The target was a STAS domain-containing protein from Pontibacterium, possibly just one domain of it.

Target sequence: MREFNLPESCTVVSVRGLHRQLTELAASQSDVSLNASNVTAIDAASLQTLTAFIIAQNQSGKKTIWTGCSATFTDAVSLLGLKEQLGLL

The starting design was a helical minibinder of 92 residues: SESKLVKSFQALFLAYLRSDDEENPDFIKAFEKFYSSEEGQKIFSKMLKTGSASAFLSPAFEEWLKENKDILMKDPELKELYKALEEFFKKQ

Here is the predicted structure of the unmutated complex.
């Protein structure tokens, strides 16, 4: 299982870097653990990118789990109604 | 149709995600400027929450397209997206 730590700032100015890292993870065809414990800023662009990644992983039969979530991350996910899509029920 | 508008915007965002600072600096700056604006933030959040193209039925987004036409028309992929989005707004 590959581990990935989300950066502290997950916003539109950094989302291209996040996309490249998630694309590399998808290409490894591995189960992935995601850690959002350090996230202090996040926006809709980054959440859309993460959602698309998790949907694609599920369609490929790969597991994705969360090992930690900051309050900032959890609040943003709840505000946008993405708990189910991200597997954070 | 709203489905076509949603798909065109998703393709535009994917083009941004794949963009390289050395290849498309003007597009990157234009996209980030819109997204970082108050109007852009509202549109993106609404689109993500609802999945509805009505978020992009906005004078601010239409103005952004017009202001950045030359930048969008320089790249073959962005050009087709611009034309699809422009056609949508002409029919509204």
């Amino acid at each position: 299982m590959r581990e990935f730590n989300l950066p502290e700032s997950c916003t539109v100015v950094s989302v291209r870097g996040l996309h490249r890292q998630l694309t590399e993870l998808a290409a490894s065809q591995s189960d992935v653990s995601l850690n959002a414990s350090n996230v202090t800023a996040i926006d809709a662009a980054s959440l859309q990118t993460l959602t698309a990644f998790i949907i694609a992983q599920n369609q490929s039969g790969k597991k994705t789990i969360w090992t930690g979530c900051s309050a900032t991350f959890t609040d943003a996910v709840s505000l946008l109604g993405l708990k189910e899509q991200l597997g954070l029920l | 149709s709203e489905s076509k508008l949603v798909k065109s915007f998703q393709a535009l965002f994917l083009a941004y995600l794949r963009s390289d600072d050395e290849e498309n600096p003007d597009f990157i700056k234009a996209f980030e400027k819109f997204y970082s604006s108050e109007e852009g933030q509202k549109i993106f959040s609404k689109m993500l929450k609802t999945g509805s193209a009505s978020a992009f039925l906005s004078p601010a987004f239409e103005e952004w397209l017009k202001e950045n036409k030359d930048i969008l028309m320089k790249d073959p992929e962005l050009k087709e997206l611009y034309k699809a989005l422009e056609e949508f707004f002409k029919k509204q």

The site comprised target residues Val12, Val13 and Asp43 in loops, and Val15, Arg16, His19, Ala44, Ala45, Leu47, Gln48, Thr49, Leu79, Leu80 and Leu82 in helices. All structures and binding changes here were computed, not observed. Each variant was made from and compared with the reference, the best design up to then. Residues are the binder's unless assigned to the target.

## Variant 1

The p.Leu48Tyr mutation replaced a helix 3 leucine that packed against target Ala44, Gln48, Leu80 and Leu82. It was predicted to impair binding. Tyrosine kept the target's Ala44 and Gln48 but lost both leucines, suggesting that its rigid ring fitted this hydrophobic patch poorly.

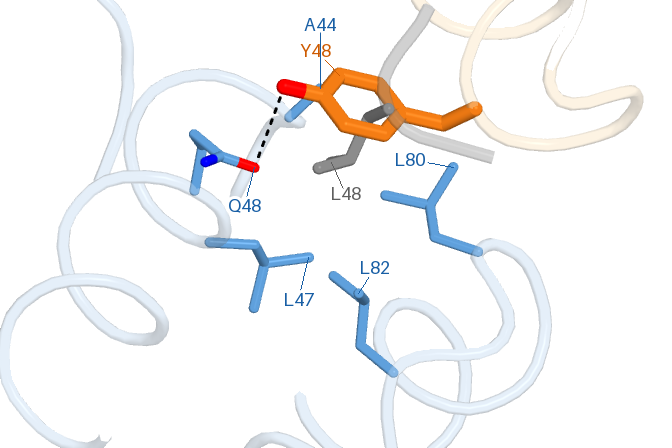
p.Leu48Tyr with target Ala44, Leu47, Gln48, Leu80 and Leu82; close-ups show the old side chain gray, the new orange and target residues blue. Here and below, any dashes link polar atoms that lie close in one sampled model; only those that persist from model to model count as bonds in the text.

## Variant 2

In helix 2, p.Ser36Asn changed a serine that grazed target Val12. The binder's modelled hold on the target was weaker. Asparagine made the same marginal contact, leaving the loss unexplained.

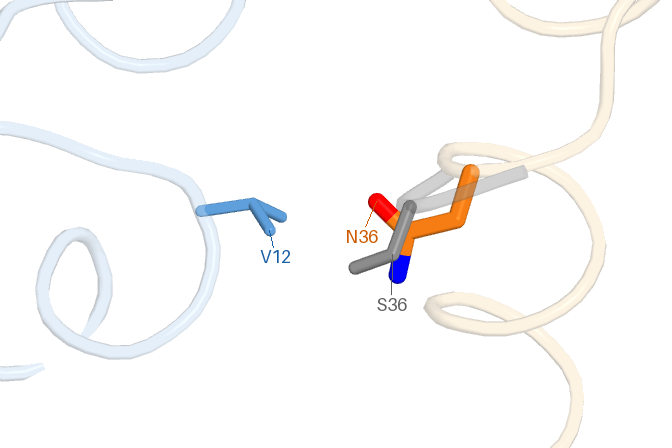
p.Ser36Asn beside target Val12.

## Variant 3

The p.Asp21Glu mutation lengthened a loop residue salt-bridged to target Arg16. No appreciable effect on binding was predicted. Glutamate kept the bridge, the loop presumably absorbing the extra methylene.

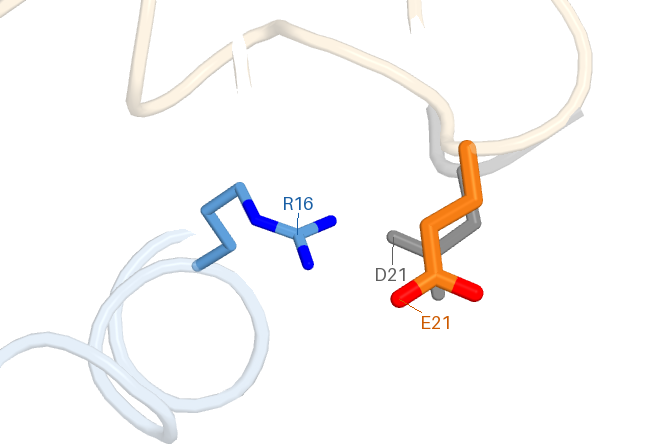
p.Asp21Glu beside target Arg16.

## Variant 4

In helix 3, p.Ser45Phe replaced a serine that only brushed target Ala44 and Leu80. It probably made little difference to predicted binding. The ring rested on target Leu79 and Leu80, but Leu48 lost target Leu82, so gain and loss may have cancelled.

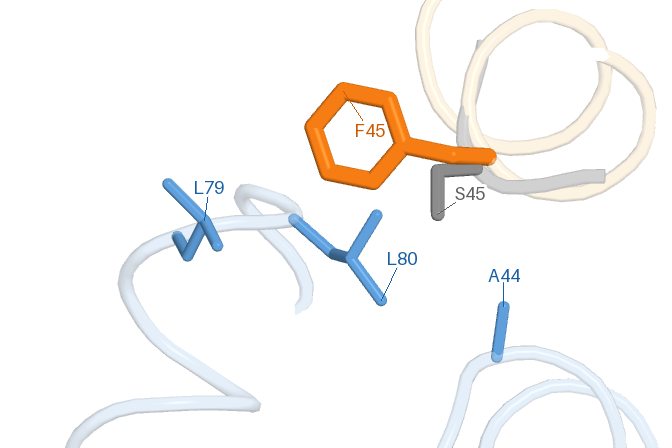
p.Ser45Phe with target Ala44, Leu79 and Leu80.

## Variant 5

The p.Leu48Trp mutation enlarged the residue lying against target Ala44, Gln48, Leu80 and Leu82. The computed hold on the target weakened. Tryptophan retained only target Gln48; like tyrosine, it seemed too bulky to settle where leucine had.

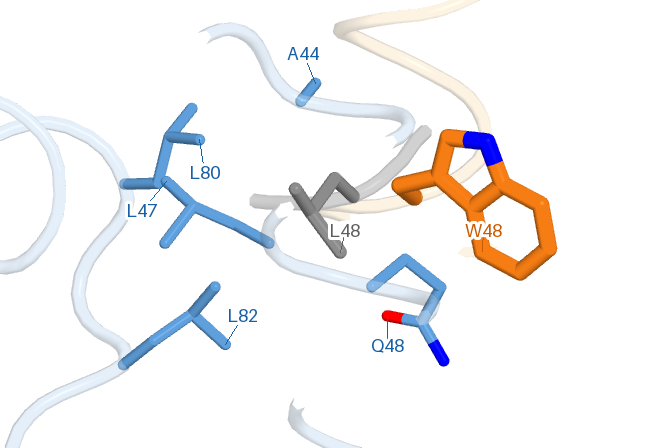
p.Leu48Trp with target Ala44, Gln48, Leu80 and Leu82.

## Variant 6

In helix 3, p.Phe44His exchanged a ring that scarcely reached target Ala44. The change was predicted to favor binding, and this variant became the reference. Histidine packed on target Ala44 and Ala45 and hydrogen-bonded to target Gln48, while Gln41 gained contact with target Asp43, and Leu48 with target Leu47. A smaller ring bearing polar nitrogens apparently suited a surface of alanines beside an amide.

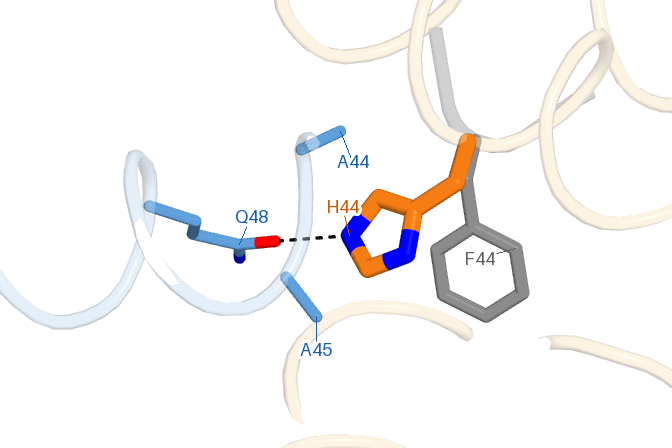
p.Phe44His with target Ala44, Ala45 and Gln48.

## Variant 7

The p.Gln10Asn mutation shortened a helix 1 residue that skimmed target Gln48. It was predicted to improve binding and was carried into the reference. Asparagine hydrogen-bonded to that glutamine, probably because the shorter side chain placed its amide better.

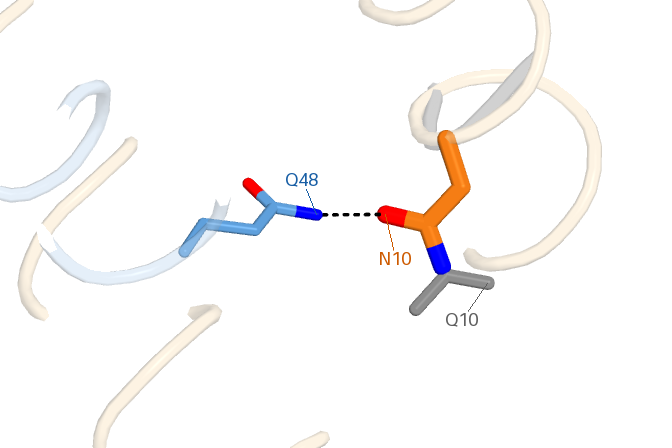
p.Gln10Asn beside target Gln48.

## Variant 8

This variant combined p.Leu12Ile, p.Asp20Ser, p.Asn24Pro and p.Lys49Arg. Leu12 and Asn24 had no stable target contacts, and Asp20 grazed target Arg16. Lys49, in helix 3, packed on target Leu80 and hydrogen-bonded to the backbone of target Leu79.

The modelled hold was much weaker. Arg49 kept the packing without the hydrogen bond, and the other mutated positions gained nothing. Ser19 gained a hydrogen bond to target Arg16, but Ile28 lost that arginine and Phe31 lost target Val12. Helix 2 may have shifted, though no single mutation could be blamed.

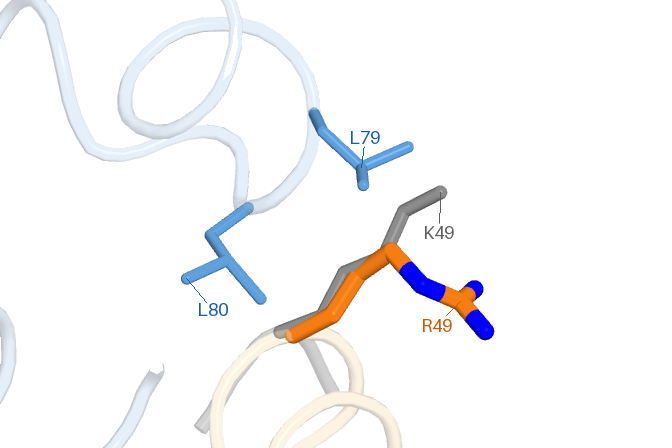
p.Lys49Arg with target Leu79 and Leu80.

## Variant 9

Here p.Lys49Arg alone replaced the lysine touching target Leu80 and the backbone of target Leu79. Its predicted effect on binding was negligible. Arginine again kept only the packing, suggesting that the hydrogen bond mattered little and that the previous loss required the other mutations.

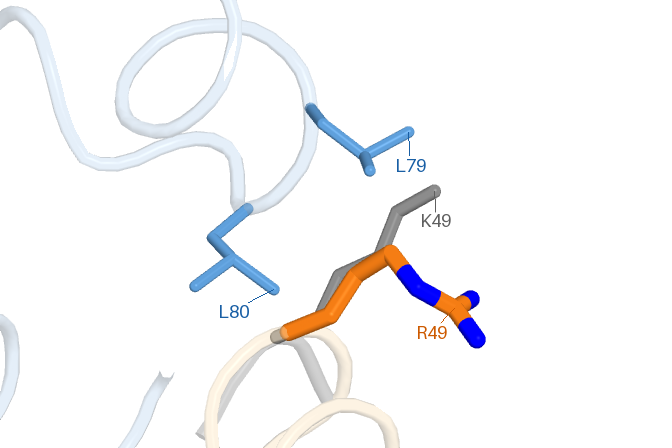
p.Lys49Arg alone, with target Leu79 and Leu80.

## Variant 10

The p.Tyr16Glu mutation replaced a helix 1 tyrosine that packed against target Val12, Val15 and Arg16 and hydrogen-bonded to the backbone of that Val12. It severely impaired predicted binding. The complex could no longer be modelled with confidence, so the new contacts were unknown. Despite the nearby arginine, a carboxylate was probably a poor substitute for a ring covering valines.

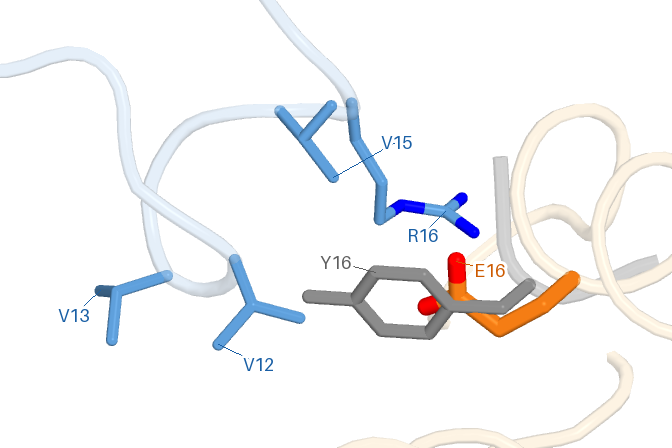
p.Tyr16Glu with target Val12, Val13, Val15 and Arg16.

## Variant 11

With p.His44Tyr, a phenol replaced the imidazole that lay on target Ala44 and Ala45 and hydrogen-bonded to target Gln48. The computed hold was weaker. Tyrosine merely brushed the target's Ala44 and Gln48, and Gln41 lost its hydrogen bond and packing with target Asp43. Tyr35 regained contacts with target Val12 and Ala45, evidently too little to compensate. Like phenylalanine, tyrosine seemed too large here.

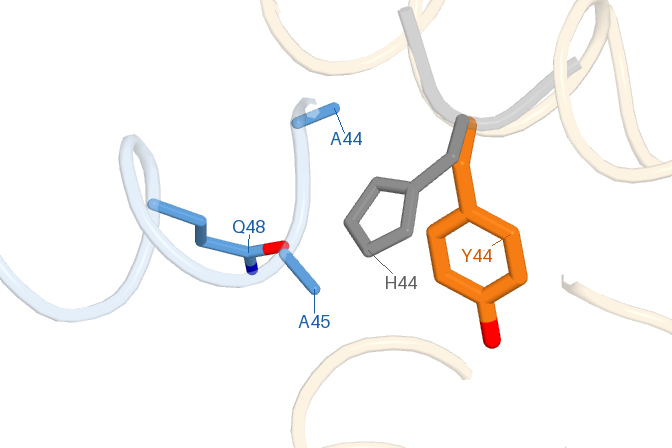
p.His44Tyr with target Ala44, Ala45 and Gln48.

## Variant 12

The p.Leu48Gln mutation put an amide in place of the leucine, which now contacted target Ala44, Leu47, Gln48 and Leu82. It was predicted to be strongly unfavorable for binding. The new glutamine touched only the target's Gln48. Gln41 lost target Asp43, although the Ser19 backbone gained a hydrogen bond to target Arg20. Together with the aromatic variants, this suggested that position 48 needed both leucine's shape and its hydrophobicity.

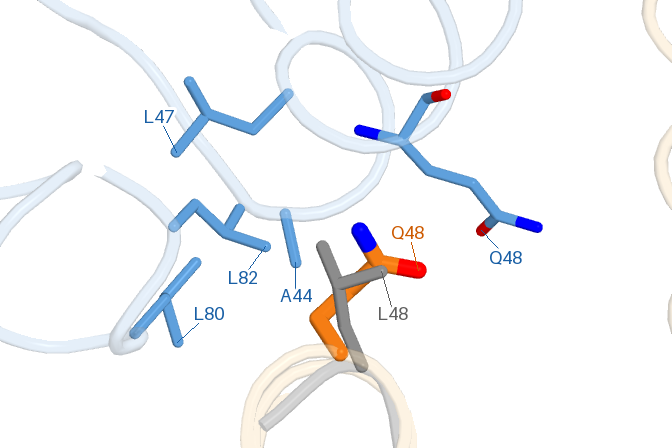
p.Leu48Gln with target Ala44, Leu47, Gln48 and Leu82.

## Variant 13

This variant joined p.Ser8Ala, p.Tyr35Phe, p.Ile43Met and p.Leu81Phe. Tyr35, in helix 2, by now only grazed target Val12, and the others had no lasting target contact. The set was predicted to improve binding, and all four entered the reference. Phe35 still only grazed the valine and the rest stayed off the interface, so contacts did not explain the gain. The binder's own fold may have benefited, but no mutation was tested alone.

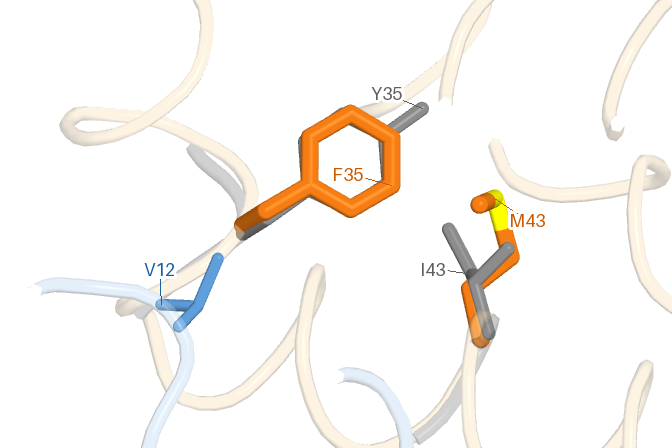
p.Tyr35Phe and p.Ile43Met, with target Val12.

## Variant 14

The mutations p.Phe13Ile, p.Tyr16Leu, p.Leu17Asn and p.Ser19Tyr altered helix 1 and the following loop. Phe13 had packed on target Ala45 and Gln48, Tyr16 on target Val12, Val15 and Arg16, and Leu17 on target Val15 and His19. Tyr16 also bonded to the target's backbone, and the Ser19 backbone to target Arg16.

The modelled hold was far weaker. Ile13 kept only target Gln48, and Leu16 hardly reached target Arg16. Asn17 left target Val15 but hydrogen-bonded to target His19 and Thr49, while Tyr19 preserved the backbone bond. Ile28 and Glu32 lost target Arg16, and Leu48 lost target Leu47. The new polar contacts probably could not repay so much lost packing.

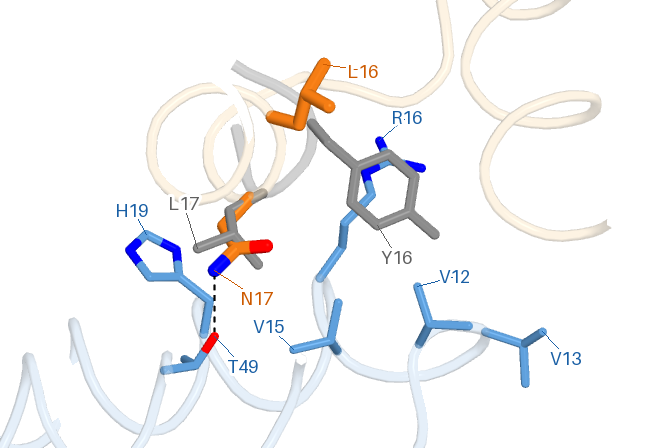
p.Leu17Asn and p.Tyr16Leu with target Val12, Val15, Arg16, His19 and Thr49.

## Variant 15

The p.Lys49Arg mutation recurred in the current reference, where the lysine simply lay against target Leu80. It was predicted to be essentially neutral for binding. Arginine packed likewise, presumably because both residues offer a long aliphatic stem.

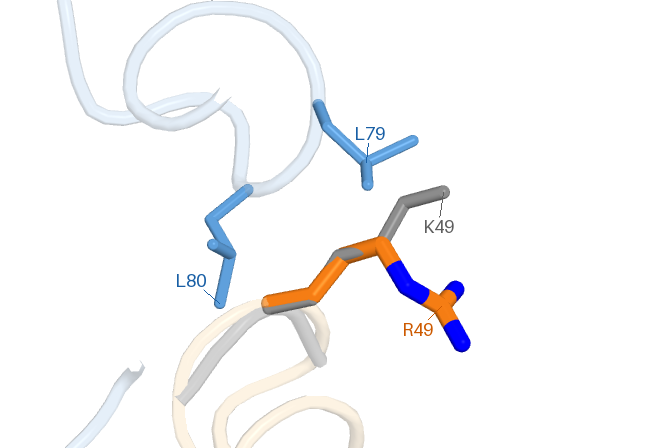
p.Lys49Arg with target Leu79 and Leu80.

## Variant 16

This variant carried p.Phe9Tyr, p.Asn10Leu, p.Asp20Glu and p.Gln41Met. Phe9 had brushed target Gln48 and Asp20 target Arg16, while Asn10 hydrogen-bonded to target Gln48 and Gln41 to target Asp43.

Together they greatly impaired predicted binding. Tyr9 and Met41 made no stable contact, Leu10 only skimmed target Gln48, and Glu20 grazed target Arg16 and Arg20. Leu48 also lost target Leu47. Replacing hydrogen-bonding amides with nonpolar side chains was a plausible cause, though neither change was isolated.

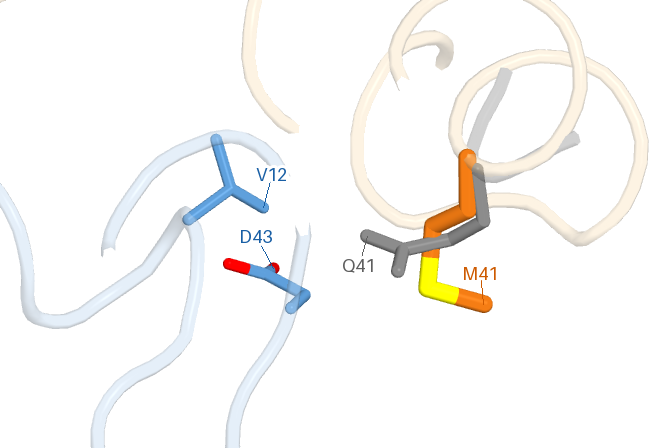
p.Gln41Met with target Val12 and Asp43.

## Variant 17

Here p.Phe13Leu, p.Leu17Met, p.Leu48Ala and p.Lys49Leu came together. Phe13 had covered target Ala45 and Gln48; Leu17, target Val15 and His19; Leu48, target Ala44, Leu47, Gln48 and Leu82; and Lys49, target Leu80.

The computed hold weakened sharply. Met17 and Leu49 preserved their predecessors' packing, but Leu13 and Ala48 made only glancing contacts, and Asn10 lost its bond to target Gln48. The smaller side chains at 13 and 48 probably left the interface underfilled, though their shares could not be separated.

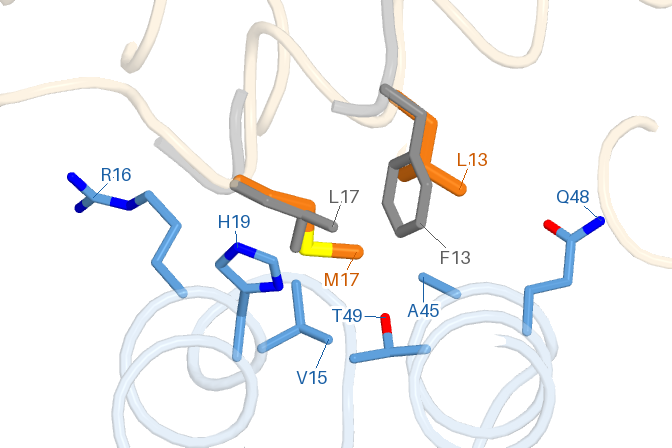
p.Leu17Met and p.Phe13Leu with target Val15, His19, Ala45 and Gln48.

## Variant 18

This variant combined p.Asn10Lys, p.Asp21Ser, p.Glu32Gln and p.Leu48Ser. Asn10 had hydrogen-bonded to target Gln48, Asp21 and Glu32 had formed salt bridges with target Arg16, and Leu48 had filled its hydrophobic patch.

The combination was predicted to be unfavorable for binding. Lys10, Ser21 and Ser48 barely reached the target, and both bridges disappeared. Gln32 hydrogen-bonded to the backbone of target Val13, while Phe13 gained target Val15 and Phe35 settled on target Val12. These gains may have cushioned losses that could not be assigned to any one mutation.

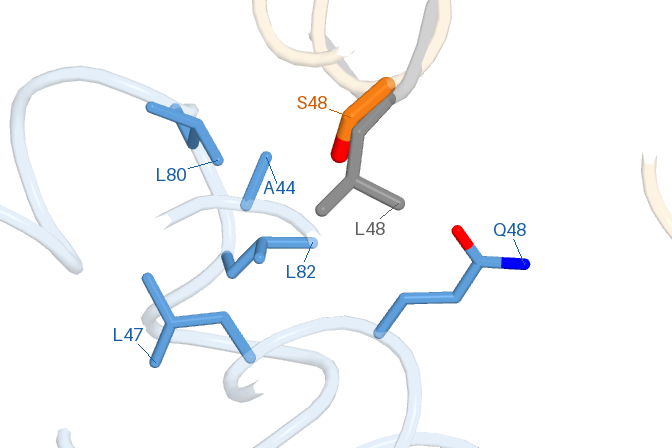
p.Leu48Ser with target Ala44, Leu47, Gln48 and Leu82.

## Variant 19

The p.His44Val mutation replaced the histidine that packed on target Ala44 and Ala45 and hydrogen-bonded to target Gln48. It greatly impaired predicted binding. Valine touched the target's Ala44 and Gln48 but lost its Ala45 and could not supply the hydrogen bond. Leu48 lost target Ala44, although Gln41 gained a bond to that residue's backbone. Of the residues tried here, only histidine seemed to combine a good fit with a well-placed polar group.

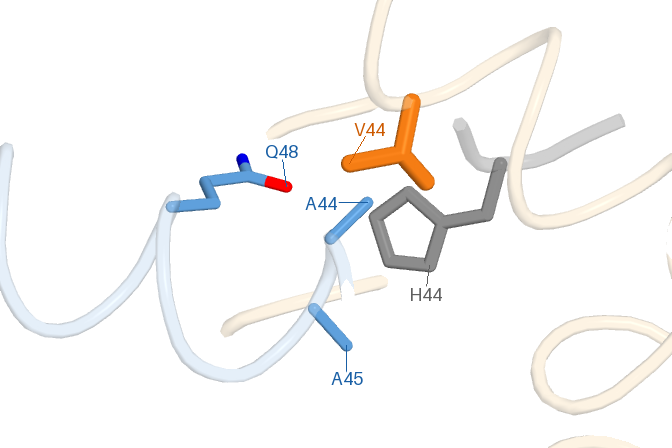
p.His44Val with target Ala44, Ala45 and Gln48.

## The final design and its interface

The best design was variant 13, carrying p.Ser8Ala, p.Gln10Asn, p.Tyr35Phe, p.Ile43Met, p.Phe44His and p.Leu81Phe. It was predicted to bind far better than the starting design, through a confidently modelled interface.

Final sequence: SESKLVKAFNALFLAYLRSDDEENPDFIKAFEKFFSSEEGQKMHSKMLKTGSASAFLSPAFEEWLKENKDILMKDPELKEFYKALEEFFKKQ

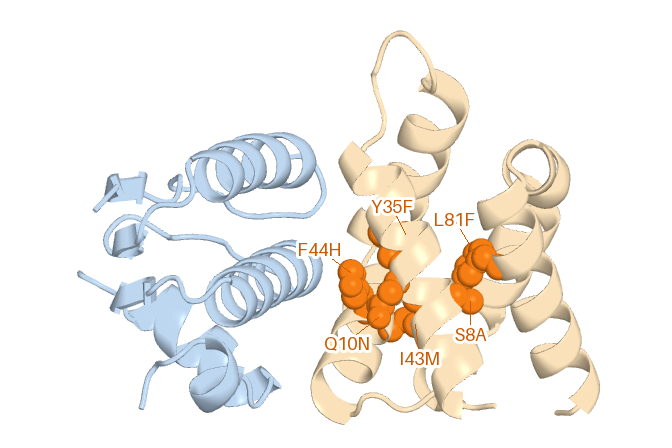
The final complex, with the target pale blue, the binder pale orange and side chains differing from the start as orange spheres.

The predictions favored close-fitting hydrophobic residues edged by compact polar ones. The clearest preferences were for Tyr16 over target Val12, Val15 and Arg16, and for Leu48 against target Ala44, Leu47, Gln48 and Leu82. Phe13 and Leu17 extended that packing, though they were only changed in combinations. Target Gln48 was best served by hydrogen bonds from Asn10 and His44.

The models also paired Gln41 with target Asp43, and the acids Asp21 and Glu32 with target Arg16, while Ile28 packed on that arginine and Phe31 on target Val12. Glutamate was tolerated at 21, phenylalanine at 45 and arginine at 49, without predicted gain. The predictions argued against glutamate at 16, asparagine at 36, aromatic or polar residues at 48, and larger rings or valine at 44, and they did not reward extra contacts made at the expense of the central packing.